# Antibody Fv mutants against UPF0122 protein Apau_0771

A lone phenylalanine stands out in the largely helical, highly charged site studied here on UPF0122 protein Apau_0771 from Synergistaceae. Every structure and outcome below comes from computation, and no binding has been measured.

Target sequence, possibly one domain of the protein: MEPEKRLEERLRMGRLYDRYGALLTPKQREACDLVLLQDWSLAEAASALGVTRQGIHDLIQRSREHLEEAEAALGFLKERQKLHRALADLVGRHREELPEPFVRELFVLIEPEEGDSADV

Starting Fv: VH: QVQLVESGPEMRKPGESLKISCKTSGYTFTHFSIAWVRQLPGKGLQWMGIIYPGDGETRYHPSVQGHVTMSTDSSLTTAYLQWSSLKASDTGIYYCARESKGSFPPIHFDSWGQGTLVTVSS VL: DIQLTQSPDSLAVSLGERATINCKSSQSLYRSYLDRNSLAWYQHKSGQPPKLLFFWASTRASGVSDRFSGSGSGTDFTLTIDNLQAEDVALYYCQHDNGDVINFGQGTKLEIK

The predicted pose of the binder on its target:
Amino acid sequence: MEPEKRLEERLRMGRLYDRYGALLTPKQREACDLVLLQDWSLAEAASALGVTRQGIHDLIQRSREHLEEAEAALGFLKERQKLHRALADLVGRHREELPEPFVRELFVLIEPEEGDSADV
Amino acid sequence: QVQLVESGPEMRKPGESLKISCKTSGYTFTHFSIAWVRQLPGKGLQWMGIIYPGDGETRYHPSVQGHVTMSTDSSLTTAYLQWSSLKASDTGIYYCARESKGSFPPIHFDSWGQGTLVTVSS
Amino acid sequence: DIQLTQSPDSLAVSLGERATINCKSSQSLYRSYLDRNSLAWYQHKSGQPPKLLFFWASTRASGVSDRFSGSGSGTDFTLTIDNLQAEDVALYYCQHDNGDVINFGQGTKLEIK
């Protein structure tokens, strides 16, 4: 996998966790907090949670599966993307009527938090 | 309908000052950003910077930061590019460009001035 | 910072044939929150200002002939000119905006063979 695609997949996992993390078991959330949010190594997280390194890997993998299943069923990320595009298109149709400071402020509101964008 | 009309060709010596202009018409001046893009001899297009007339905010390419100043006059619907001290390496064609009509960031430019030839030689 | 590398630097194509110009970015230009690629194409003829051809990689700008097409995503983008005509002789540039710096590719010169 190319480095850009690997980074994009990690960013996606973080967004799914922010949205659907409440659907995970407490142990899965603990593992995701350490590894995804705090960027701990699998070995560090395993030591902290009292499990093996493979155990952390399995927790993260199962968490990913659950988060993707939730996205497939609920579509929040897809619907948010669709809404943002519709809003950008609406702004574009009325662009001449809108001051550029307003458009820049609106863009800031819909630009993703760090970890959602492919670049900056 | 949208027009960007730049000031005429300029000839200068190194160390002299210069201010060139980009007169706009056919749209609300404070609603769109203006970029300056240059083409030096034998080179491609190079973005120099962008100014937002609505609040006066500016962004410069690092290679020209501190060497040029962008400004606007909203009453004249005019953008300016200014050097306090020209170098021979500033010789080139300078375009102003307006942010696209249907744009939302990231931006691109659909209206351009005709270009101002600036020649700096001893 | 995102670099744009165009290929070829120069291209000669017979009238009526197809010209293909590539632009490769050092990082993905896909904006997931908008489902768009932040890439534009320009035509720059001698003695004239640049003319916008495409934005968001494949969206045709007003007044651009159907003979032109833009395609690609992520890091690899293509401008295609079908049925090449003498009026298409120009320099062609790709461009991105990363929110901080705007960059152009180095340009591709298109000539009639």

The prefixes H: and L: mark the antibody's heavy and light chains, each numbered sequentially, and unprefixed residues belong to the target. At the outset, CDR-H3 rests against Phe107 and its nonpolar neighbours, CDR-H1 and CDR-H2 cover the stretch from Arg95 to Arg104, and CDR-L1 lies along Gln81, His84 and Arg85. Each mutant is made from the running best and compared with it.

## 1. L:Ser32Tyr

L:Ser32Tyr, in CDR-L1, is predicted to bind better and becomes the running best. Serine offers only a backbone hydrogen bond to Gln81. Tyrosine keeps that bond and lays its ring against Arg15, Gln81 and Glu114, while L:Arg31 gains a salt bridge to Glu111. The added surface and charge pair probably outweigh the contacts lost by L:Tyr33 and H:His31.

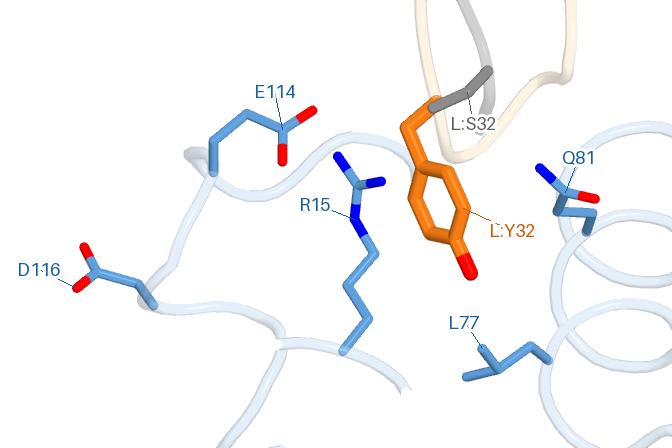
L:Ser32Tyr near Arg15, Gln81 and Glu114, with the old side chain gray, the new one orange and target residues blue. In every panel, a dashed line is a polar contact in that particular model; the description keeps to bonds found in a majority of the models.

## 2. L:Asp35Ala

With L:Asp35Ala, the design ranks far lower. This CDR-L1 aspartate touches Gln81 and holds Arg85 through a salt bridge and a backbone hydrogen bond. Alanine cannot pair with arginine, which may explain the drop, though the mutant cannot be placed reliably on the target.

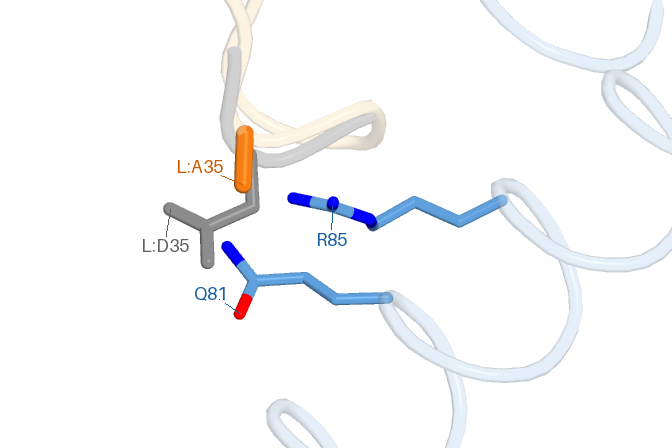
L:Asp35Ala with Gln81 and Arg85.

## 3. L:Tyr30Glu

L:Tyr30Glu comes out far behind in the prediction. The tyrosine, also in CDR-L1, hydrogen-bonds to Gln81, and glutamate is shorter and charged. Loss of that bond is a plausible cause, but no dependable model of the complex emerges to confirm it.

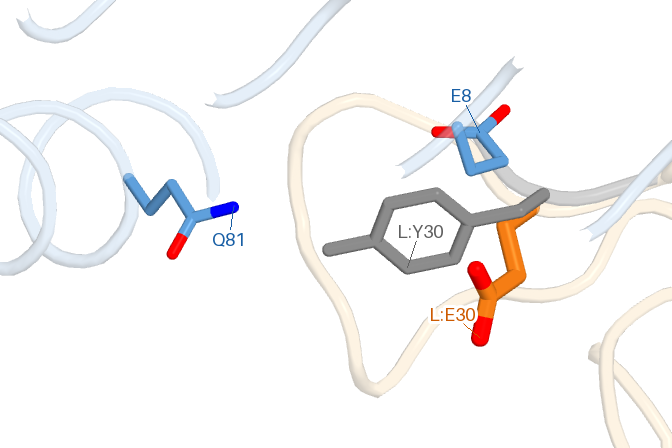
L:Tyr30Glu laid onto the earlier design's pose, with Glu8 and Gln81.

## 4. H:His31Asp, H:Phe104Ile, L:Leu34Lys

Together, H:His31Asp, H:Phe104Ile and L:Leu34Lys are expected to reduce affinity sharply. In the running best, the CDR-H1 histidine hydrogen-bonds to the backbone of Glu96 and Leu98, the CDR-H3 phenylalanine covers the nonpolar patch around Phe107, and the CDR-L1 leucine meets His84, Ile110 and Glu111. The mutations add charge at the histidine and leucine positions and remove the phenyl ring. The mutant's placement is uncertain, and no single change can be blamed.

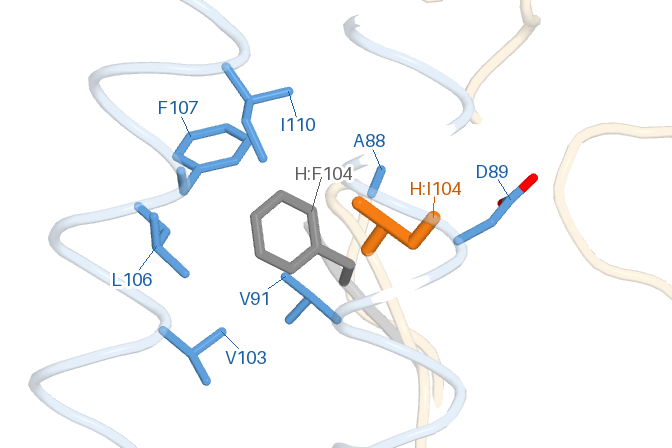
H:Phe104Ile laid onto the earlier design's pose, with Ala88, Val91, Val103, Phe107 and Ile110.

## 5. H:Gly102Tyr

H:Gly102Tyr, in CDR-H3, ranks higher and is carried forward. Glycine only grazes Gly92, whereas tyrosine settles against it. A helical glycine leaves an open patch that a flat ring can cover, which likely helps. L:Tyr33 also regains a backbone hydrogen bond to His84 and reaches Ile110.

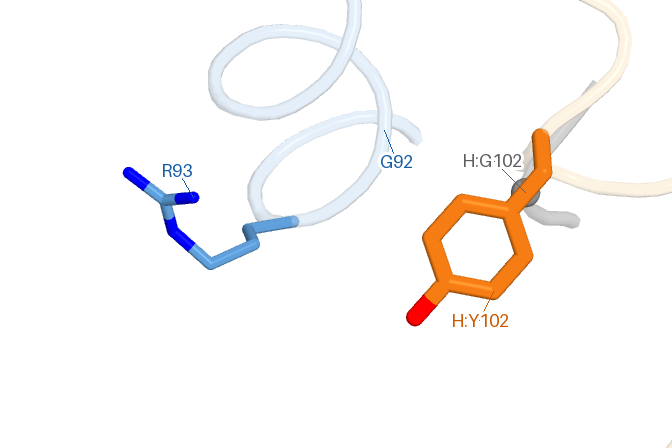
H:Gly102Tyr beside Gly92 and Arg93.

## 6. H:Glu57Tyr, L:Ser28Arg, L:Tyr30Arg

The combination of H:Glu57Tyr, L:Ser28Arg and L:Tyr30Arg is predicted to bind worse. CDR-H2 loses the glutamate's salt bridge to Arg104. In CDR-L1, L:Arg28 trades a hydrogen bond to Glu8 for contact with Glu4, and L:Arg30 finds no lasting partner to replace Gln81. The antibody also shifts on the target, so the individual costs cannot be separated.

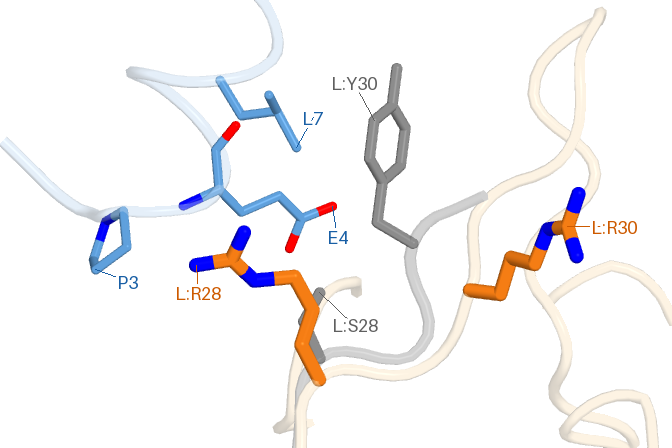
L:Ser28Arg and L:Tyr30Arg near Pro3, Glu4 and Leu7, with the old binder laid onto the new pose.

## 7. H:Phe104Glu

A large loss of affinity is expected from H:Phe104Glu. The phenyl ring nestles among Ala88, Val91, Val103, Leu106, Phe107 and Ile110, while glutamate merely brushes Phe107. A carboxylate is costly to strip of water and probably gains little on this hydrophobic surface.

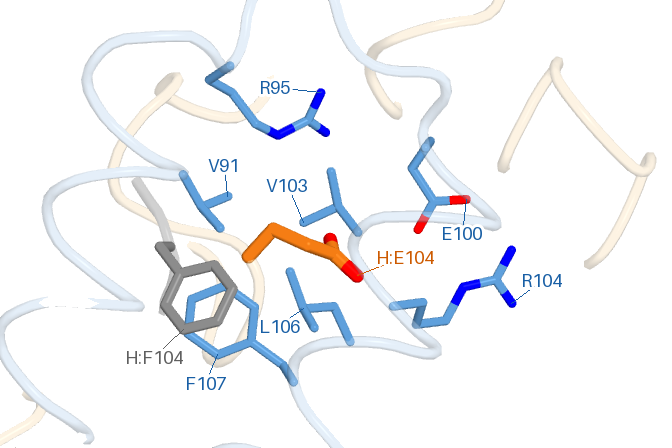
H:Phe104Glu with Val91, Val103, Leu106 and Phe107.

## 8. H:Phe104Tyr, L:Tyr33Phe, L:Arg36Tyr

The mutant carrying H:Phe104Tyr, L:Tyr33Phe and L:Arg36Tyr ranks lower. H:Tyr104 retains only Ala88 and Phe107 from the patch. In CDR-L1, L:Phe33 keeps most of the tyrosine's contacts, but L:Tyr36 cannot replace the arginine's salt bridge to Asp89, and the bridge from L:Asp35 to Arg85 also disappears. Either the lost charge pairs or the thinner packing could be responsible.

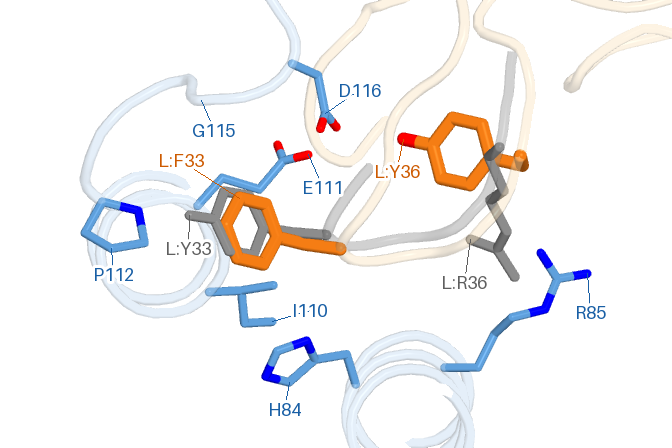
L:Tyr33Phe and L:Arg36Tyr with His84, Arg85, Ile110, Glu111 and Pro112.

## 9. H:Thr28Glu, H:Phe104Tyr, L:Tyr30Phe

H:Thr28Glu, H:Phe104Tyr and L:Tyr30Phe jointly come out behind in the prediction. The CDR-H1 threonine scarcely reaches Glu96, and its replacement makes no stable contact. H:Tyr104 meets Ala88, Gly92 and Phe107 but leaves the rest of the patch. Lacking a hydroxyl, L:Phe30 loses the bond to Gln81, a loss that may matter but is not isolated here.

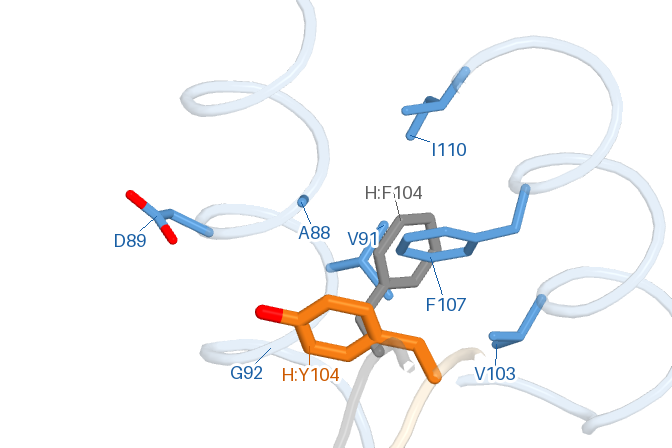
H:Phe104Tyr with Ala88, Gly92 and Phe107.

## 10. L:Arg31Val

L:Arg31Val is predicted to bind far worse. The CDR-L1 arginine forms a salt bridge with Glu111, while the short, neutral valine has no consistent contact. Neighbouring loop residues also lose packing against Gln81, His84 and Ile110, suggesting that the charge pair helps seat the loop.

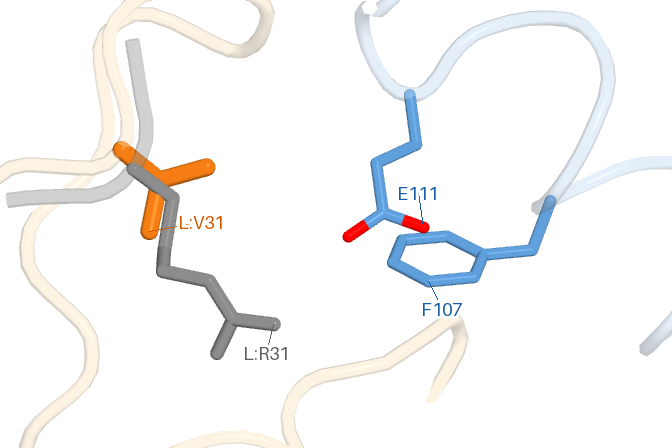
L:Arg31Val with Phe107 and Glu111.

## 11. L:Leu34Glu

L:Leu34Glu drops the design far down the ranking. Leucine lies against His84 and Ile110. Glutamate gains a backbone hydrogen bond to Arg85, but gives up that packing and brings its charge close to Glu111. Repulsion and lost nonpolar contact probably both contribute.

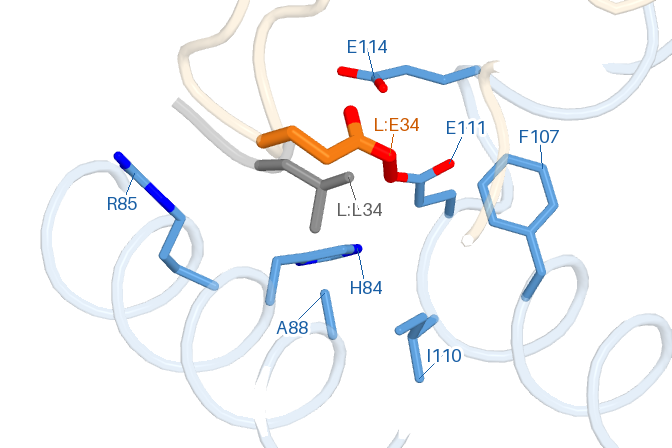
L:Leu34Glu with His84, Arg85, Ile110 and Glu111.

## 12. H:Thr30Tyr

H:Thr30Tyr, in CDR-H1, is expected to reduce affinity. Threonine and tyrosine alike make only glancing contact with Glu100, so the contacts do not explain the decline.

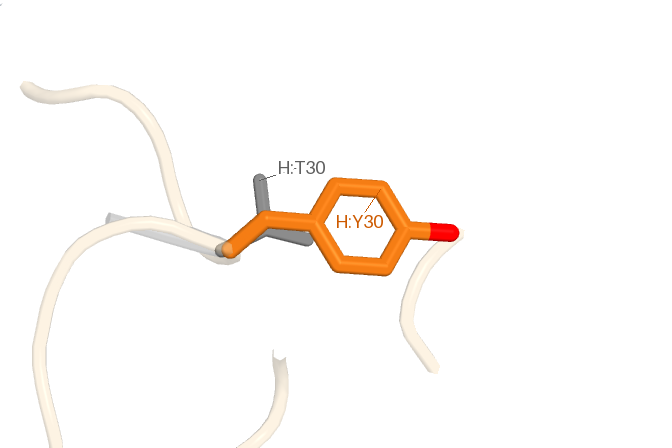
H:Thr30Tyr, with no target residue close enough to be drawn.

## 13. H:His31Gly, H:Tyr52Trp, L:Arg31Asn

With H:His31Gly, H:Tyr52Trp and L:Arg31Asn, the design is predicted to bind worse. Glycine keeps a backbone hydrogen bond to Arg95 but loses the histidine's contacts from Glu96 to Pro99. In CDR-H2, tryptophan preserves packing against Glu100 and Arg104 and adds a hydrogen bond to Glu100. Asparagine replaces the Glu111 salt bridge with a hydrogen bond. The losses appear to outweigh the gain, though their shares are unknown.

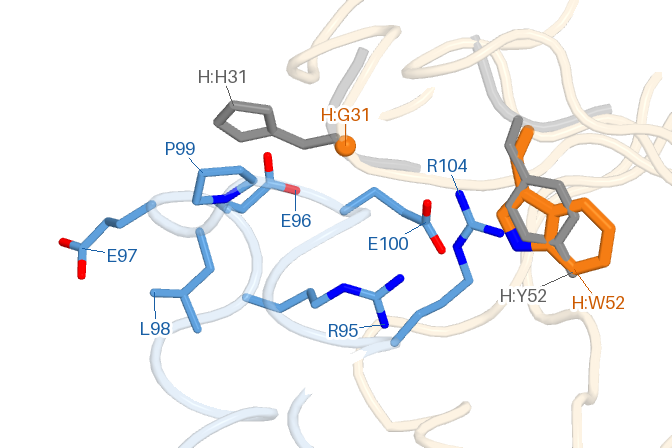
H:His31Gly and H:Tyr52Trp along Arg95 to Glu100, with Arg104.

## 14. L:Asp35Pro

The prediction puts L:Asp35Pro far behind. Proline still touches Gln81 and Arg85 and makes a backbone hydrogen bond to the latter, but the salt bridge is gone, and L:Leu34 leaves His84 and Ile110. Since alanine also ranks far lower, the missing carboxylate is a likely shared cause, with proline's rigidity perhaps adding to it.

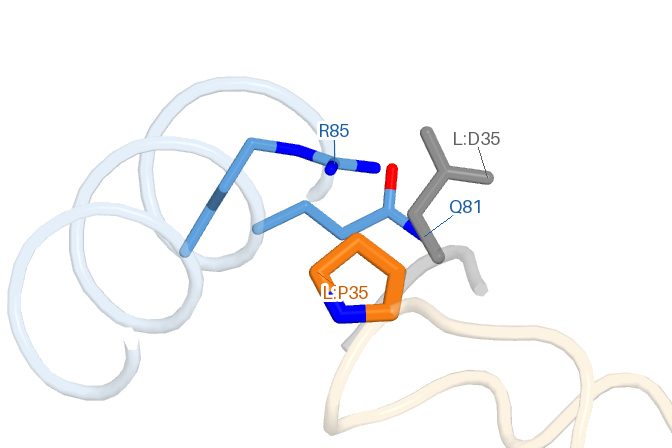
L:Asp35Pro with Gln81 and Arg85.

## 15. H:Tyr102Asp

H:Tyr102Asp ranks lower. Aspartate does not maintain the ring's contact with Gly92, and H:Lys101 slips away from Arg95. As both glycine and aspartate trail tyrosine, this position seems to benefit from a side chain broad enough to cover the helix surface.

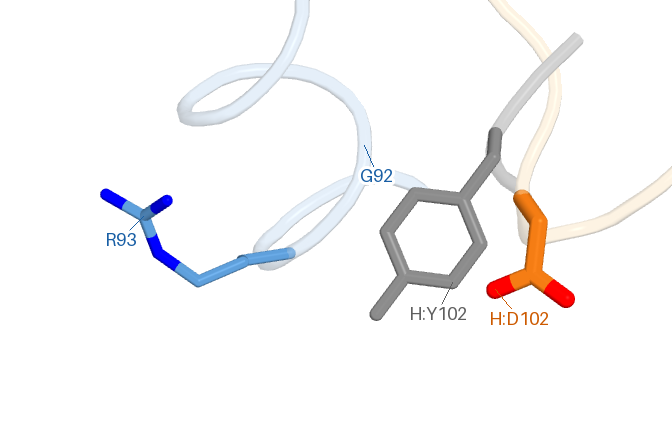
H:Tyr102Asp beside Gly92 and Arg93.

## 16. H:Gly54Ser, H:Phe104Tyr, L:Tyr33Phe

H:Gly54Ser, H:Phe104Tyr and L:Tyr33Phe together are expected to enhance affinity and become the running best. In CDR-H2, where glycine has no persistent contact, serine hydrogen-bonds to Glu100 and touches Pro101. H:Tyr104 keeps Val103 and Phe107 and exchanges the rest of the patch for Arg95 and Arg104. L:Phe33 loses Ile110 and the backbone bond to His84, but adds Arg80 and Glu114.

Both aromatic swaps also occur in mutant 8, which ranks lower. The new serine, the retained L:Arg36 or both may account for the difference, and no mutation can be credited alone.

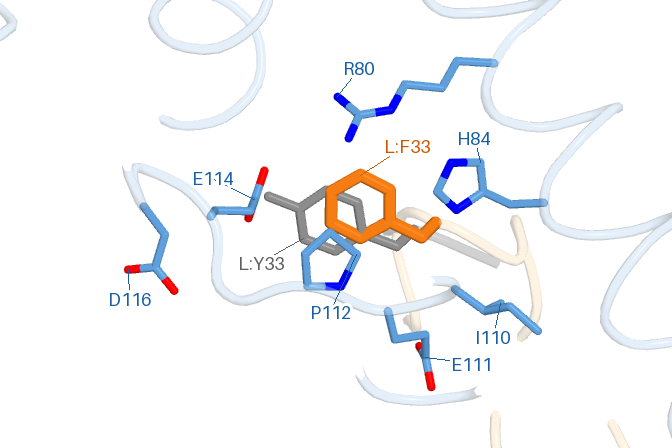
L:Tyr33Phe with Arg80, His84, Glu111, Pro112 and Glu114.

## The final design and what the target favors

Mutant 16 is the overall best, carrying H:Gly54Ser, H:Gly102Tyr, H:Phe104Tyr, L:Ser32Tyr and L:Tyr33Phe. It is predicted to bind far better than the starting Fv, with moderate confidence in the modelled interface.

Final Fv: VH: QVQLVESGPEMRKPGESLKISCKTSGYTFTHFSIAWVRQLPGKGLQWMGIIYPSDGETRYHPSVQGHVTMSTDSSLTTAYLQWSSLKASDTGIYYCARESKYSYPPIHFDSWGQGTLVTVSS VL: DIQLTQSPDSLAVSLGERATINCKSSQSLYRYFLDRNSLAWYQHKSGQPPKLLFFWASTRASGVSDRFSGSGSGTDFTLTIDNLQAEDVALYYCQHDNGDVINFGQGTKLEIK

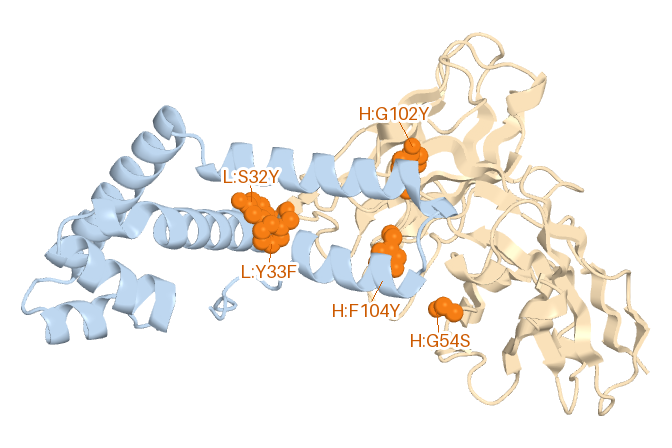
The whole final complex, with the target pale blue, the binder pale orange and side chains that differ from the start as orange spheres.

The predictions favor aromatic rings at H:104 against Val103 and Phe107, at H:102 over Gly92, and at L:32 beside Arg15 and Gln81. In CDR-L1 they also favor L:Tyr30 bonded to Gln81, L:Arg31 paired with Glu111, nonpolar L:Leu34, and L:Asp35 beside Arg85, although that salt bridge is absent from the final model. Support for H:His31 along the Glu96 to Leu98 backbone, H:Ser54 at Glu100, L:Phe33 at His84 and L:Arg36 at Asp89 comes only from combined mutations. The salt bridges from H:Glu99 to Arg95 and H:Asp55 to Arg104 persist in the final model but are untested.

The predictions disfavor acidic side chains at H:102, H:104, L:30 and L:34, removal of the charges at L:31 and L:35, and tyrosine at the peripheral H:30. Overall, they favor a binder that covers the exposed helix surfaces with rings while keeping polar and oppositely charged partners for the residues around them.